The target is a YbaB/EbfC family nucleoid-associated protein from Nonomuraea.

Target sequence: MPEGKPMSYFQPDDLLPENLERMVRDSEESLRRLADMTDELASITGKGASRSGMVGAVVDNGGRLDRIELEPRAMRLSSAELSEEIVEAVRVAQDSAQRQGEELLAQAMGGDAARFPLDLDALQRQTKDIQDSFTMTVESSLSEIERLTRRNDW

Starting binder sequence: SEEEIIKEIEREASNYSDNPVARKYIFRQLLIRYQAKKLKKLNKLVKKLEGDGDEDTEEEIEEILR

Predicted complex (target, then binder):
């Protein structure tokens, strides 16, 4: 995917009625698969440790901290050193939970999830561009109907 | 408004999962579904205007585009 080029979620022929219906069905199927894997997603546990190995951290599937695990030798660190080790362990744990989520989605959703990195701003912009194109077409049709109706009222 | 609908879609995505990656993917799917359904409805209404052109159809299109 070239840098700076927005990812396209809609292709030129997507506006054909059968393609729009397929898009609705495909998204509903994907949502059903995701709903079916709720237990697997909820079971994700992220684990991480500081580079020294003195501090461990465990987070849940949302990245919320469940516990900190300290080796006895960690108590010899200064408060500043211990704090840095804790932050490092937590970040590693959170990255682990995120990677596990990515792996589950790739296995369950197949190549589409892996081939199209999520860029929410690009998706929203493309959606707006398509809607604006439709709006211009509809407004032209409405203006023509209004012009014919008002002329006949004279 | 479109912004309010997008915020509701974000909330729905968070109800599916707490995992940040899953939430973003779910949001993508919900948004695609919403836009595809909206475009389907607009296509049907525009075809109806080309046939009948009635006032109720014009109002419905304007509400969707608002």
């Amino acid at each position: 995917m070239p840098e700076g080029k927005p990812m396209s979620y809609f292709q030129p022929d997507d506006l054909l009625p059968e393609n729009l219906e397929r898009m609705v069905r495909d998204s509903e199927e994907s949502l059903r698969r995701l709903a079916d894997m709720t237990d697997e997603l909820a079971s994700i546990t992220g684990k991480g440790a500081s580079r020294s190995g003195m501090v461990g951290a465990v987070v849940d599937n949302g990245g919320r901290l469940d516990r900190i695990e300290l080796e006895p030798r960690a108590m010899r660190l200064s408060s500043a050193e211990l704090s840095e080790e804790i932050v490092e362990a937590v970040r590693v744990a959170q990255d682990s939970a995120q990677r596990q989520g990515e792996e589950l989605l790739a296995q369950a959703m197949g190549g589409d999830a892996a081939r199209f990195p999520l860029d929410l701003d690009a998706l929203q912009r493309q959606t707006k561009d398509i809607q604006d194109s439709f709006t211009m077409t509809v407004e032209s049709s409405l203006s023509e109907i209004e012009r014919l109706t008002r002329r006949n009222d004279w | 408004s479109e912004e309010e609908i997008i915020k509701e879609i974000e909330r729905e995505a968070s109800n599916y999962s707490d995992n940040p990656v899953a939430r973003k993917y779910i949001f993508r799917q919900l948004l695609i579904r919403y836009q595809a359904k909206k475009l389907k409805k607009l296509n049907k209404l525009v075809k109806k205007l080309e046939g009948d052109g009635d006032e109720d159809t014009e109002e419905e299109i304007e509400e969707i585009l608002r």

Every structure and outcome here is a computed prediction, and none rests on a binding measurement.

## Variant 1: R28Q

With R28Q, predicted binding comes out about equal to that of the starting design, our first reference. Arg28, in the binder's second helix, lies against target Tyr9. Glutamine keeps that contact and adds target Leu123, while the binder's neighbouring Gln29 gains a hydrogen bond to target Ser27. The positive charge seems dispensable, but the mutation is not kept.

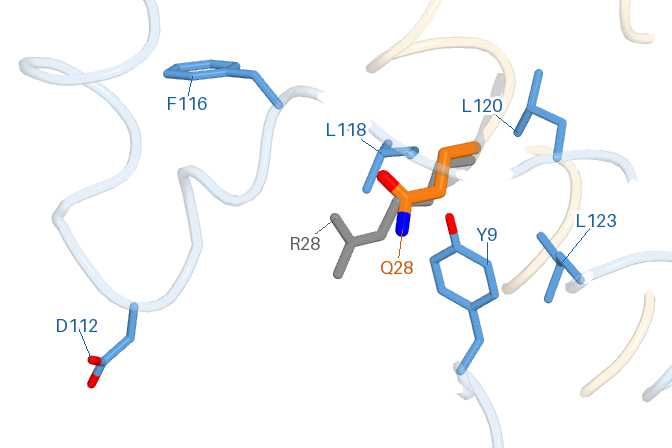
R28Q near target Tyr9 and Leu123, with the old side chain in gray, the new one in orange and target residues in blue. Only one of the repeated predictions is pictured each time, with dashes for its possible hydrogen bonds; the description keeps to bonds found in a majority of the models.

## Variant 2: A36K/L39S

The A36K/L39S variant, modelled in complex with the target, is seemingly a far weaker binder. In the reference, binder Ala36 just grazes target Leu20, Met23 and Val24, and one turn along the second helix Leu39 rests on target Leu15, Leu20, Ile130 and Phe134. The variant has no reliable placement, so its contacts cannot be read. Adding a charge and removing a leucine could each spoil this hydrophobic patch.

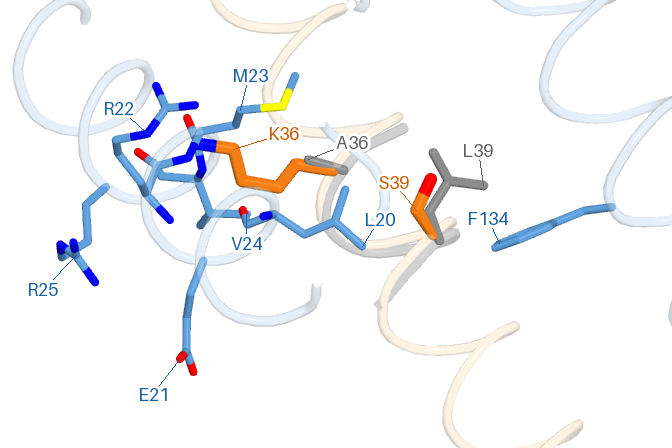
A36K/L39S laid onto the reference pose, near target Leu20, Met23, Val24 and Phe134.

## Variant 3: E58Y

E58Y makes no real difference to predicted binding. Glu58, in the binder's third helix, only brushes target Leu142, and tyrosine is just as tentative with Leu142 and Glu146. Elsewhere, binder Lys24 picks up target Leu120. An aromatic ring probably gains little where it buries so little surface, and the reference stands.

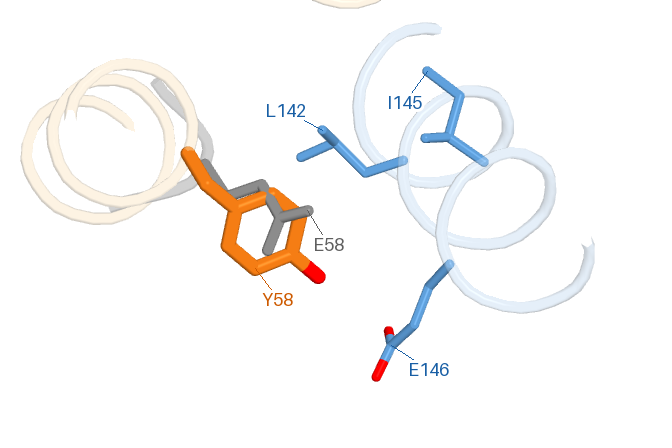
E58Y beside target Leu142, Ile145 and Glu146.

## Variant 4: V21Y/N43V

With V21Y/N43V, binding is predicted to be weaker than for the reference. Near the start of the binder's second helix, tyrosine meets the same target residues as Val21: Gln98, Glu102 and Leu105. Farther along, binder Asn43 hydrogen-bonds to the backbone of target Leu15, whereas valine only skims Leu15, Pro17 and Leu20. The lost bond is a plausible cost, but the tyrosine's bulk could also contribute. Neither is kept.

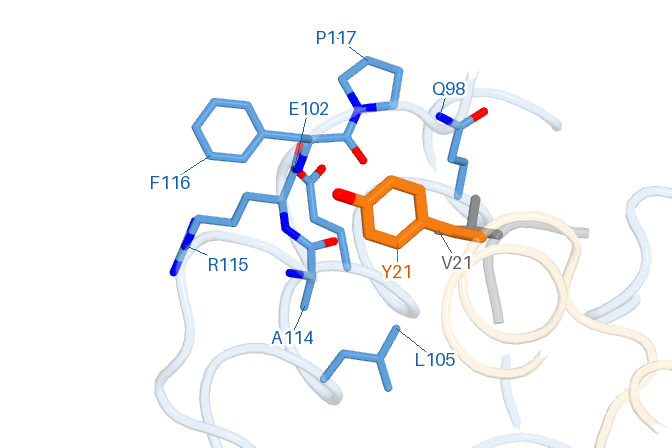
V21Y beside target Gln98, Glu102 and Leu105.

## Variant 5: N19K/L31M

Modelled with the target, N19K/L31M appears to be a weaker binder. Asn19, in the loop before the binder's second helix, hydrogen-bonds to the backbone of target Asn61; lysine merely leans on that residue. At binder position 31, methionine trades target Leu123 for Thr127.

Binder Val21 also loses target Gln98 and Glu102, and Ala22 loses target Leu41, though Tyr25 and Gln29 gain contacts. I suspect the asparagine helps seat this end of the helix, but the two mutations cannot be separated, and both are dropped.

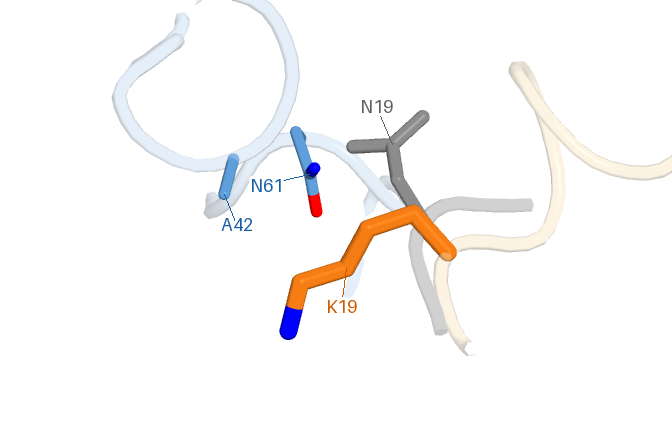
N19K near target Ala42 and Asn61, with the old binder laid onto the new pose.

## Variant 6: K40M

K40M makes predicted binding stronger. Lys40, in the binder's second helix, lies across target Leu20 and Glu21 and forms a salt bridge with the glutamate. Methionine gives up the bridge but keeps both packing partners. An exposed salt bridge is often worth little, since water solvates the separate charges well, and a flexible nonpolar chain probably covers Leu20 more favorably. This variant becomes the reference.

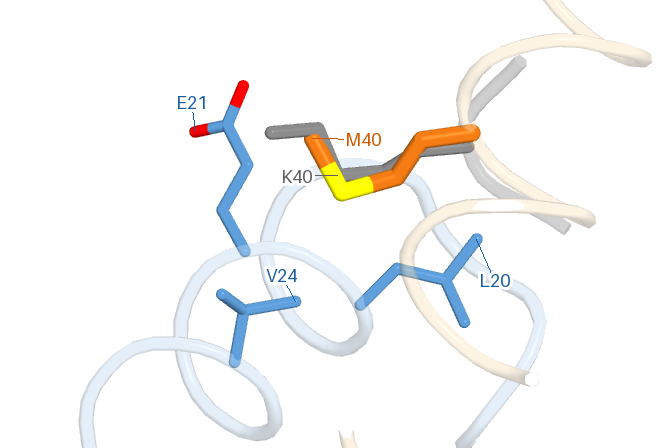
K40M beside target Leu20, Glu21 and Val24.

## Variant 7: K24V/A36W

With K24V/A36W, computed binding comes out far weaker than for the K40M reference. Both binder positions make only glancing contact beforehand, Lys24 with target Leu118 and Ala36 with target Leu20, Met23 and Val24. The variant finds no dependable pose and is discarded. Light contact need not mean room for a tryptophan, and this is the second large loss involving a bigger residue at 36. Still, valine is a poor helix former and may share the blame.

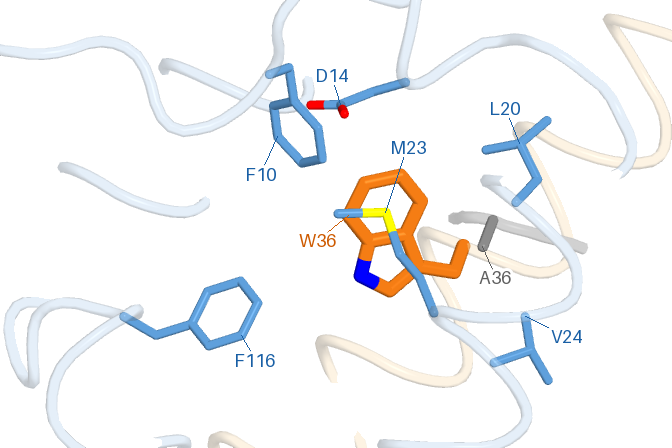
A36W near target Leu20, Met23 and Val24.

## Variant 8: Y25L/Q35E

The modelled Y25L/Q35E variant seems no different as a binder. In the binder's second helix, Tyr25 sits on target Leu105, Met109, Ala113 and Leu118. Leucine keeps Leu105 and Leu118 and exchanges the others for Leu34, while glutamate at 35 touches target Thr127 just as glutamine did. Binder Gln29 gains target Ser27, and Ala22 loses target Leu41. The hydrophobic site at 25 apparently needs no aromatic ring, though the two effects might cancel. The reference is unchanged.

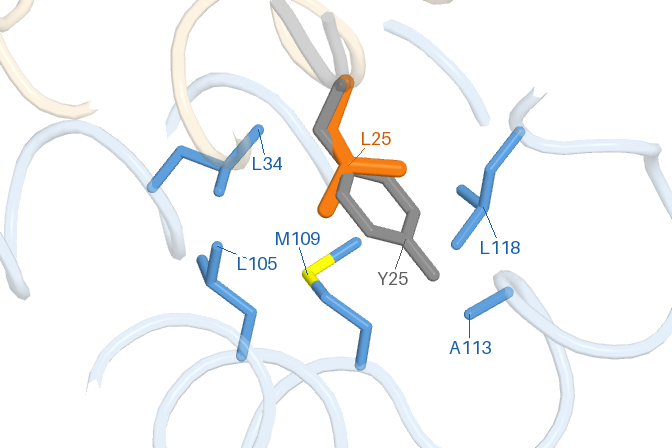
Y25L among target Leu34, Leu105, Met109, Ala113 and Leu118.

## Variant 9: D18P

D18P leaves predicted binding about where it was. Asp18, in the binder's first loop, forms a salt bridge with target Arg64; proline instead settles against Asn61 and Gly62 in the same target loop. Either the new packing compensates or the bridge was contributing little. Aspartate stays.

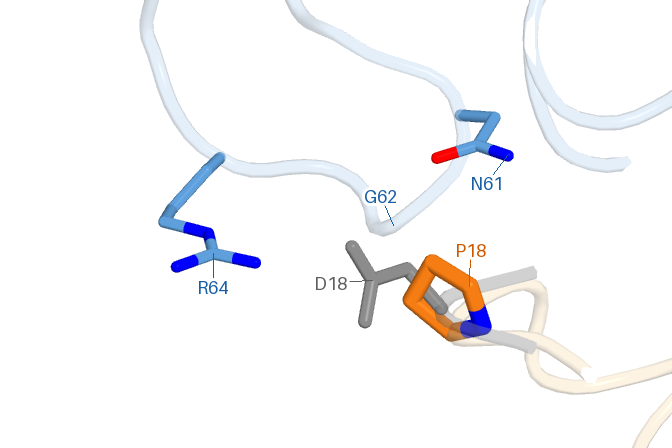
D18P beside target Asn61, Gly62 and Arg64.

## Variant 10: E2R

With E2R, expected binding is about equal to that of the reference. Glu2, at the start of the binder's first helix, hardly reaches target Gln131, and arginine finds no lasting partner, although binder Tyr16 gains a contact with target Leu31. Tolerance of a charge reversal suggests that position 2 is peripheral. The mutation is not retained.

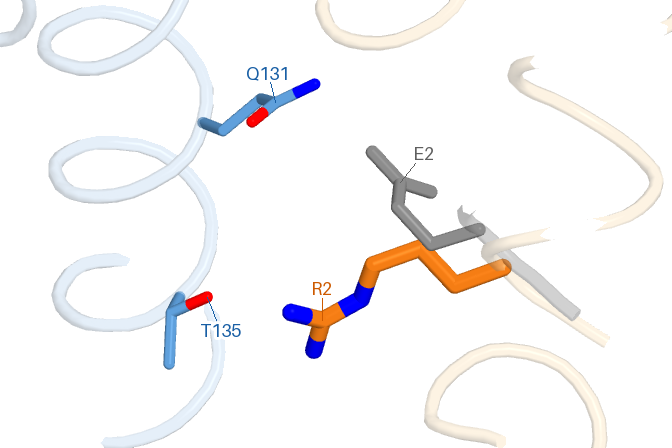
E2R near target Gln131 and Thr135.

## Variant 11: K24Q/Y25L

The K24Q/Y25L variant, modelled in the complex, is seemingly a stronger binder. Where binder Lys24 only brushed target Leu118, glutamine lies against Leu120, Leu123 and Gln124 and hydrogen-bonds to Thr127. Binder Leu25 gives up the tyrosine's contacts with target Met109 and Ala113 and sits among four target leucines, 34, 105, 118 and 123.

The binder shifts as well. Its Phe27 moves from target Leu120 to Thr127, its Arg28 moves from Leu123 to Ile130, its Leu31 leaves Leu123, and its Ala22 gains Leu105. A neutral amide should be easier to bury beside leucines than a lysine charge, especially with a hydrogen-bond partner at hand. Y25L gave no gain alongside Q35E, which points toward Gln24 or the combination, but neither mutation is tested alone. Both join K40M in the new reference.

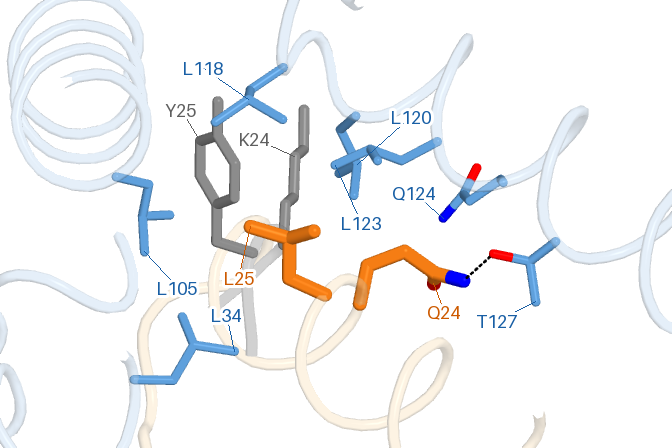
K24Q/Y25L with target Leu34, Leu105, Leu118, Leu120, Leu123, Gln124 and Thr127.

## Variant 12: Q35F

Q35F makes predicted binding no different. In the shifted pose, binder Gln35 hydrogen-bonds to target Gln131 and rests on Phe134. Phenylalanine forfeits the bond, keeps Phe134 and adds Val138, while binder Leu31 and Ala36 lose target Gln131 and Phe134, respectively. This looks like an even trade, and glutamine stays.

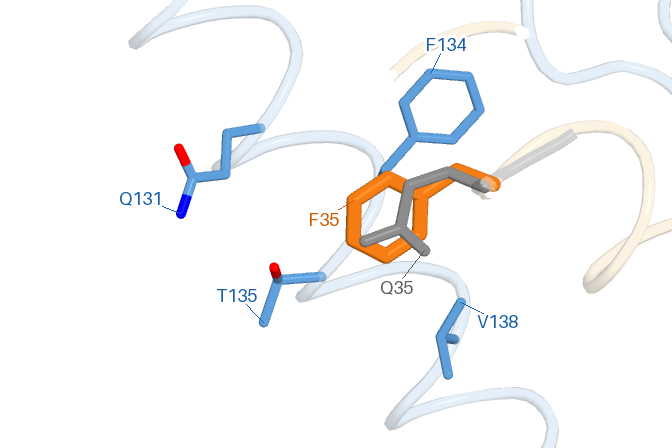
Q35F beside target Gln131, Phe134 and Val138.

## Variant 13: R28Q/E58M

With R28Q/E58M, modelled binding comes out about level with the reference. Binder Arg28 now hydrogen-bonds to target Gln126 and lies on Ile130. Glutamine preserves both interactions and adds a hydrogen bond to target Thr127, and binder Leu25 gains target Phe116. Methionine at 58 meets target Trp154, as the glutamate did. The extra bond may only replace one to water, and neither mutation is carried forward.

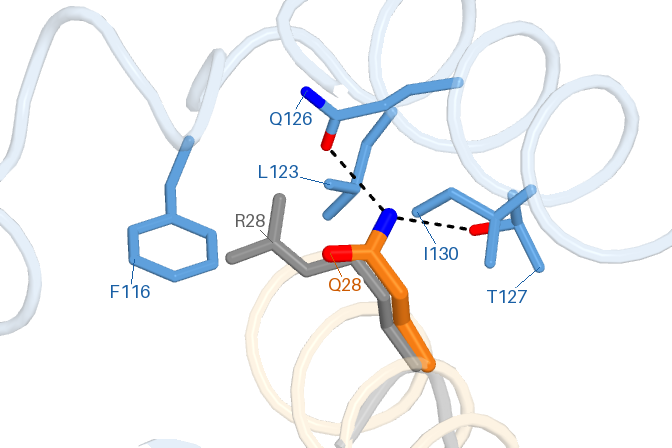
R28Q beside target Gln126, Thr127 and Ile130.

## Variant 14: R28Q/D54T

In the modelled complex, R28Q/D54T looks no different as a binder. Binder Gln28 again bonds to target Gln126 and Thr127 and keeps Ile130, this time also touching Phe116. In the loop before the binder's third helix, threonine at 54 swaps a faint contact with target Trp154 for one with Asn152. Binder Val21 trades target Glu102 for Leu120, and Glu58 loses Trp154. Arginine and glutamine appear interchangeable at 28, and the reference stands.

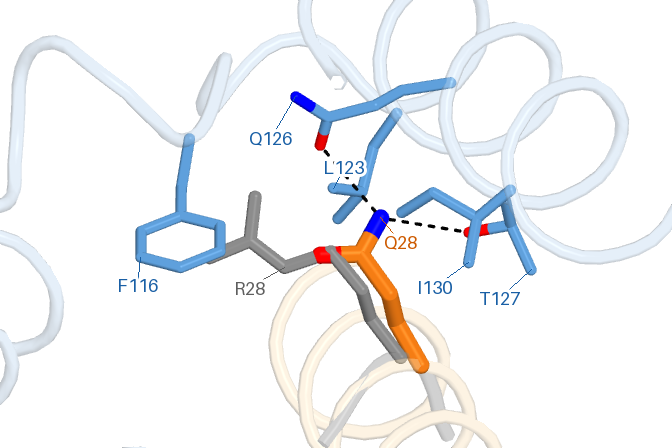
R28Q with target Phe116, Gln126, Thr127 and Ile130.

## Variant 15: L31A/D54E

L31A/D54E makes predicted binding far weaker. Binder Leu31 rests on target Gln131 and Asp54 grazes target Trp154, but neither replacement holds a stable contact. Binder Arg33 gains target Leu31, while Gln24 loses target Leu120, Gln124 and its hydrogen bond to Thr127. Since position 54 tolerated threonine, the likelier cause is truncating the leucine, which may brace the second helix against the target. That remains an inference from a double mutant, and neither change is kept.

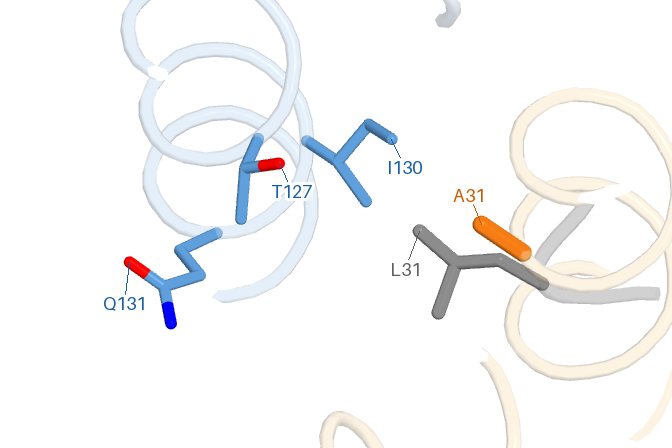
L31A near target Thr127, Ile130 and Gln131.

## Variant 16: R33N

With R33N, binding is predicted to be far weaker than for the reference. Arg33, midway along the binder's second helix, lies against target Glu28; the shorter asparagine scarcely reaches Val24, Ser27 and Glu28. Binder Ile26 gains target Leu31, but Ile32, Ala36 and Leu39 lose target Met23, Phe134 and Val138, respectively.

One mutation thus disturbs packing over two turns of helix. Arginine's reach, its charge near a glutamate and its greater helix propensity could all matter, and it stays.

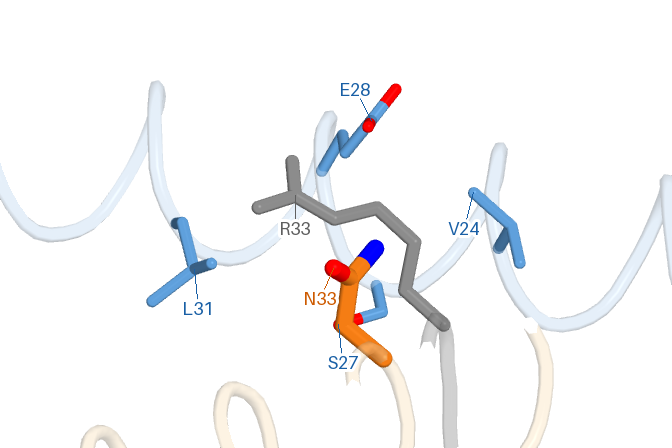
R33N beside target Val24, Ser27, Glu28 and Leu31.

## Variant 17: Y16K

The Y16K variant, modelled with the target, seems to bind about as well as the reference. Tyr16, at the end of the binder's first helix, only skims target Ala35 and Thr38, and lysine skims Thr38 alone. Binder Ile32 and Asn43 gain target Phe134 and Pro17, respectively, while Val21 loses target Glu102 and Asn19 loses its bond to the target Asn61 backbone. That bond is evidently not essential in this pose. Tyrosine is retained.

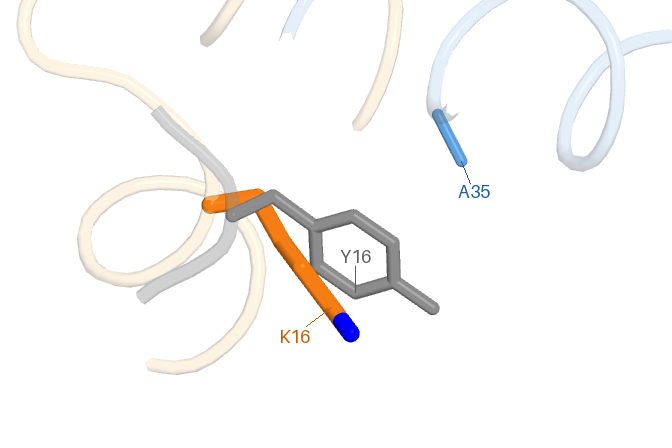
Y16K near target Ala35.

## Variant 18: E2L/R33F

E2L/R33F makes computed binding far weaker. In the reference, binder Glu2 has no persistent partner and Arg33 lies on target Glu28. The variant cannot be placed with confidence and is set aside. Given the earlier results at both positions, I suspect the loss of arginine. If so, bulk alone cannot replace a long, flexible, positive side chain here.

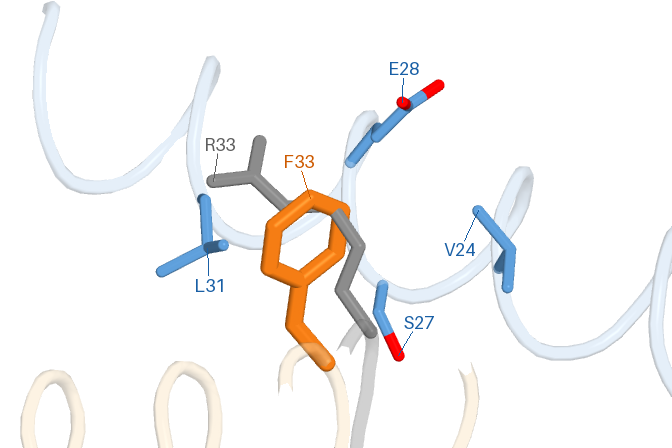
R33F near target Val24, Ser27, Glu28 and Leu31.

## Variant 19: N19Q/M40L

With N19Q/M40L, predicted binding comes out weaker than for the reference. Glutamine at binder position 19 touches target Leu41 and Asn61, but its hydrogen bond goes to the backbone of Ala97 instead of Asn61. Leucine at 40 keeps target Leu20 and Glu21 and adds Pro17.

The pose shifts: binder Leu42 gains target Phe134, but Gln24 loses target Gln124 and its bond to Thr127, and Leu25 loses target Leu123. Those losses may outweigh the local gains, though either mutation could be responsible. Neither is kept.

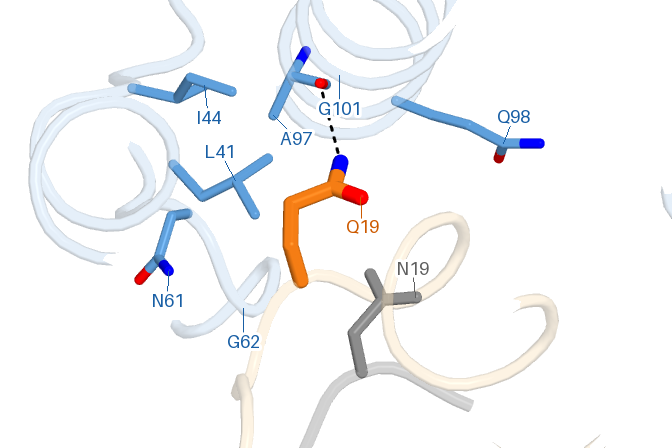
N19Q near target Leu41, Asn61 and Ala97.

## What the target wants from a binder

The best design overall is K24Q/Y25L/K40M. It has a confidently modelled interface and is predicted to bind far better than the starting design.

Final binder sequence: SEEEIIKEIEREASNYSDNPVARQLIFRQLLIRYQAKKLMKLNKLVKKLEGDGDEDTEEEIEEILR

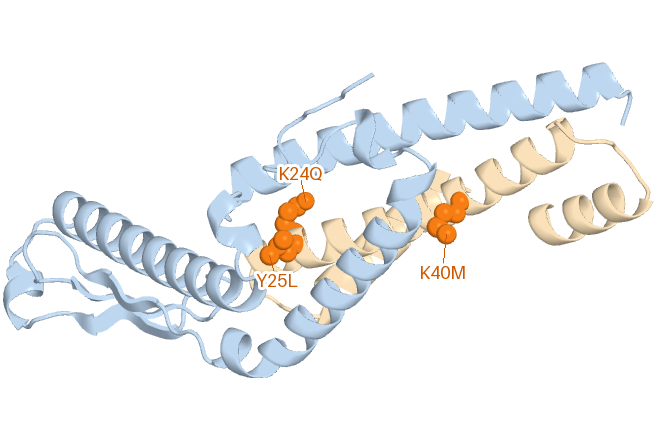
The final complex, with the target in pale blue, the binder in pale orange and the side chains that differ from the start as orange spheres.

The predictions favor a long second helix with nonpolar side chains laid along the target's helices. Binder Val21, Ala22, Leu25 and Ile26 cover the patch around target Leu34 and Leu105. Ile32, Ala36, Leu39 and Met40 cover the one around target Leu20, Met23 and Phe134. Leu42, Leu45, Val46 and Leu49 extend the contact from target Val138 to Leu148, although these are never mutated.

Among the polar positions, the models favor binder Gln24, paired with Leu25 and bonded to target Thr127, and Arg33 against target Glu28. Position 28 takes arginine or glutamine, and 35 glutamine or phenylalanine. At 40, methionine is preferred to lysine despite the lost salt bridge. The substitutions tried at 2, 16, 18 and 58 bring no predicted gain on their own.

The clearest thing to avoid is replacing Arg33. On the less certain evidence of double mutants, the predictions also favor keeping position 36 small, keeping the leucines at 31 and 39, and keeping the short amide of Asn19. Extra local contacts often bring no benefit here, and the predictions favor changes that leave the whole helix well seated.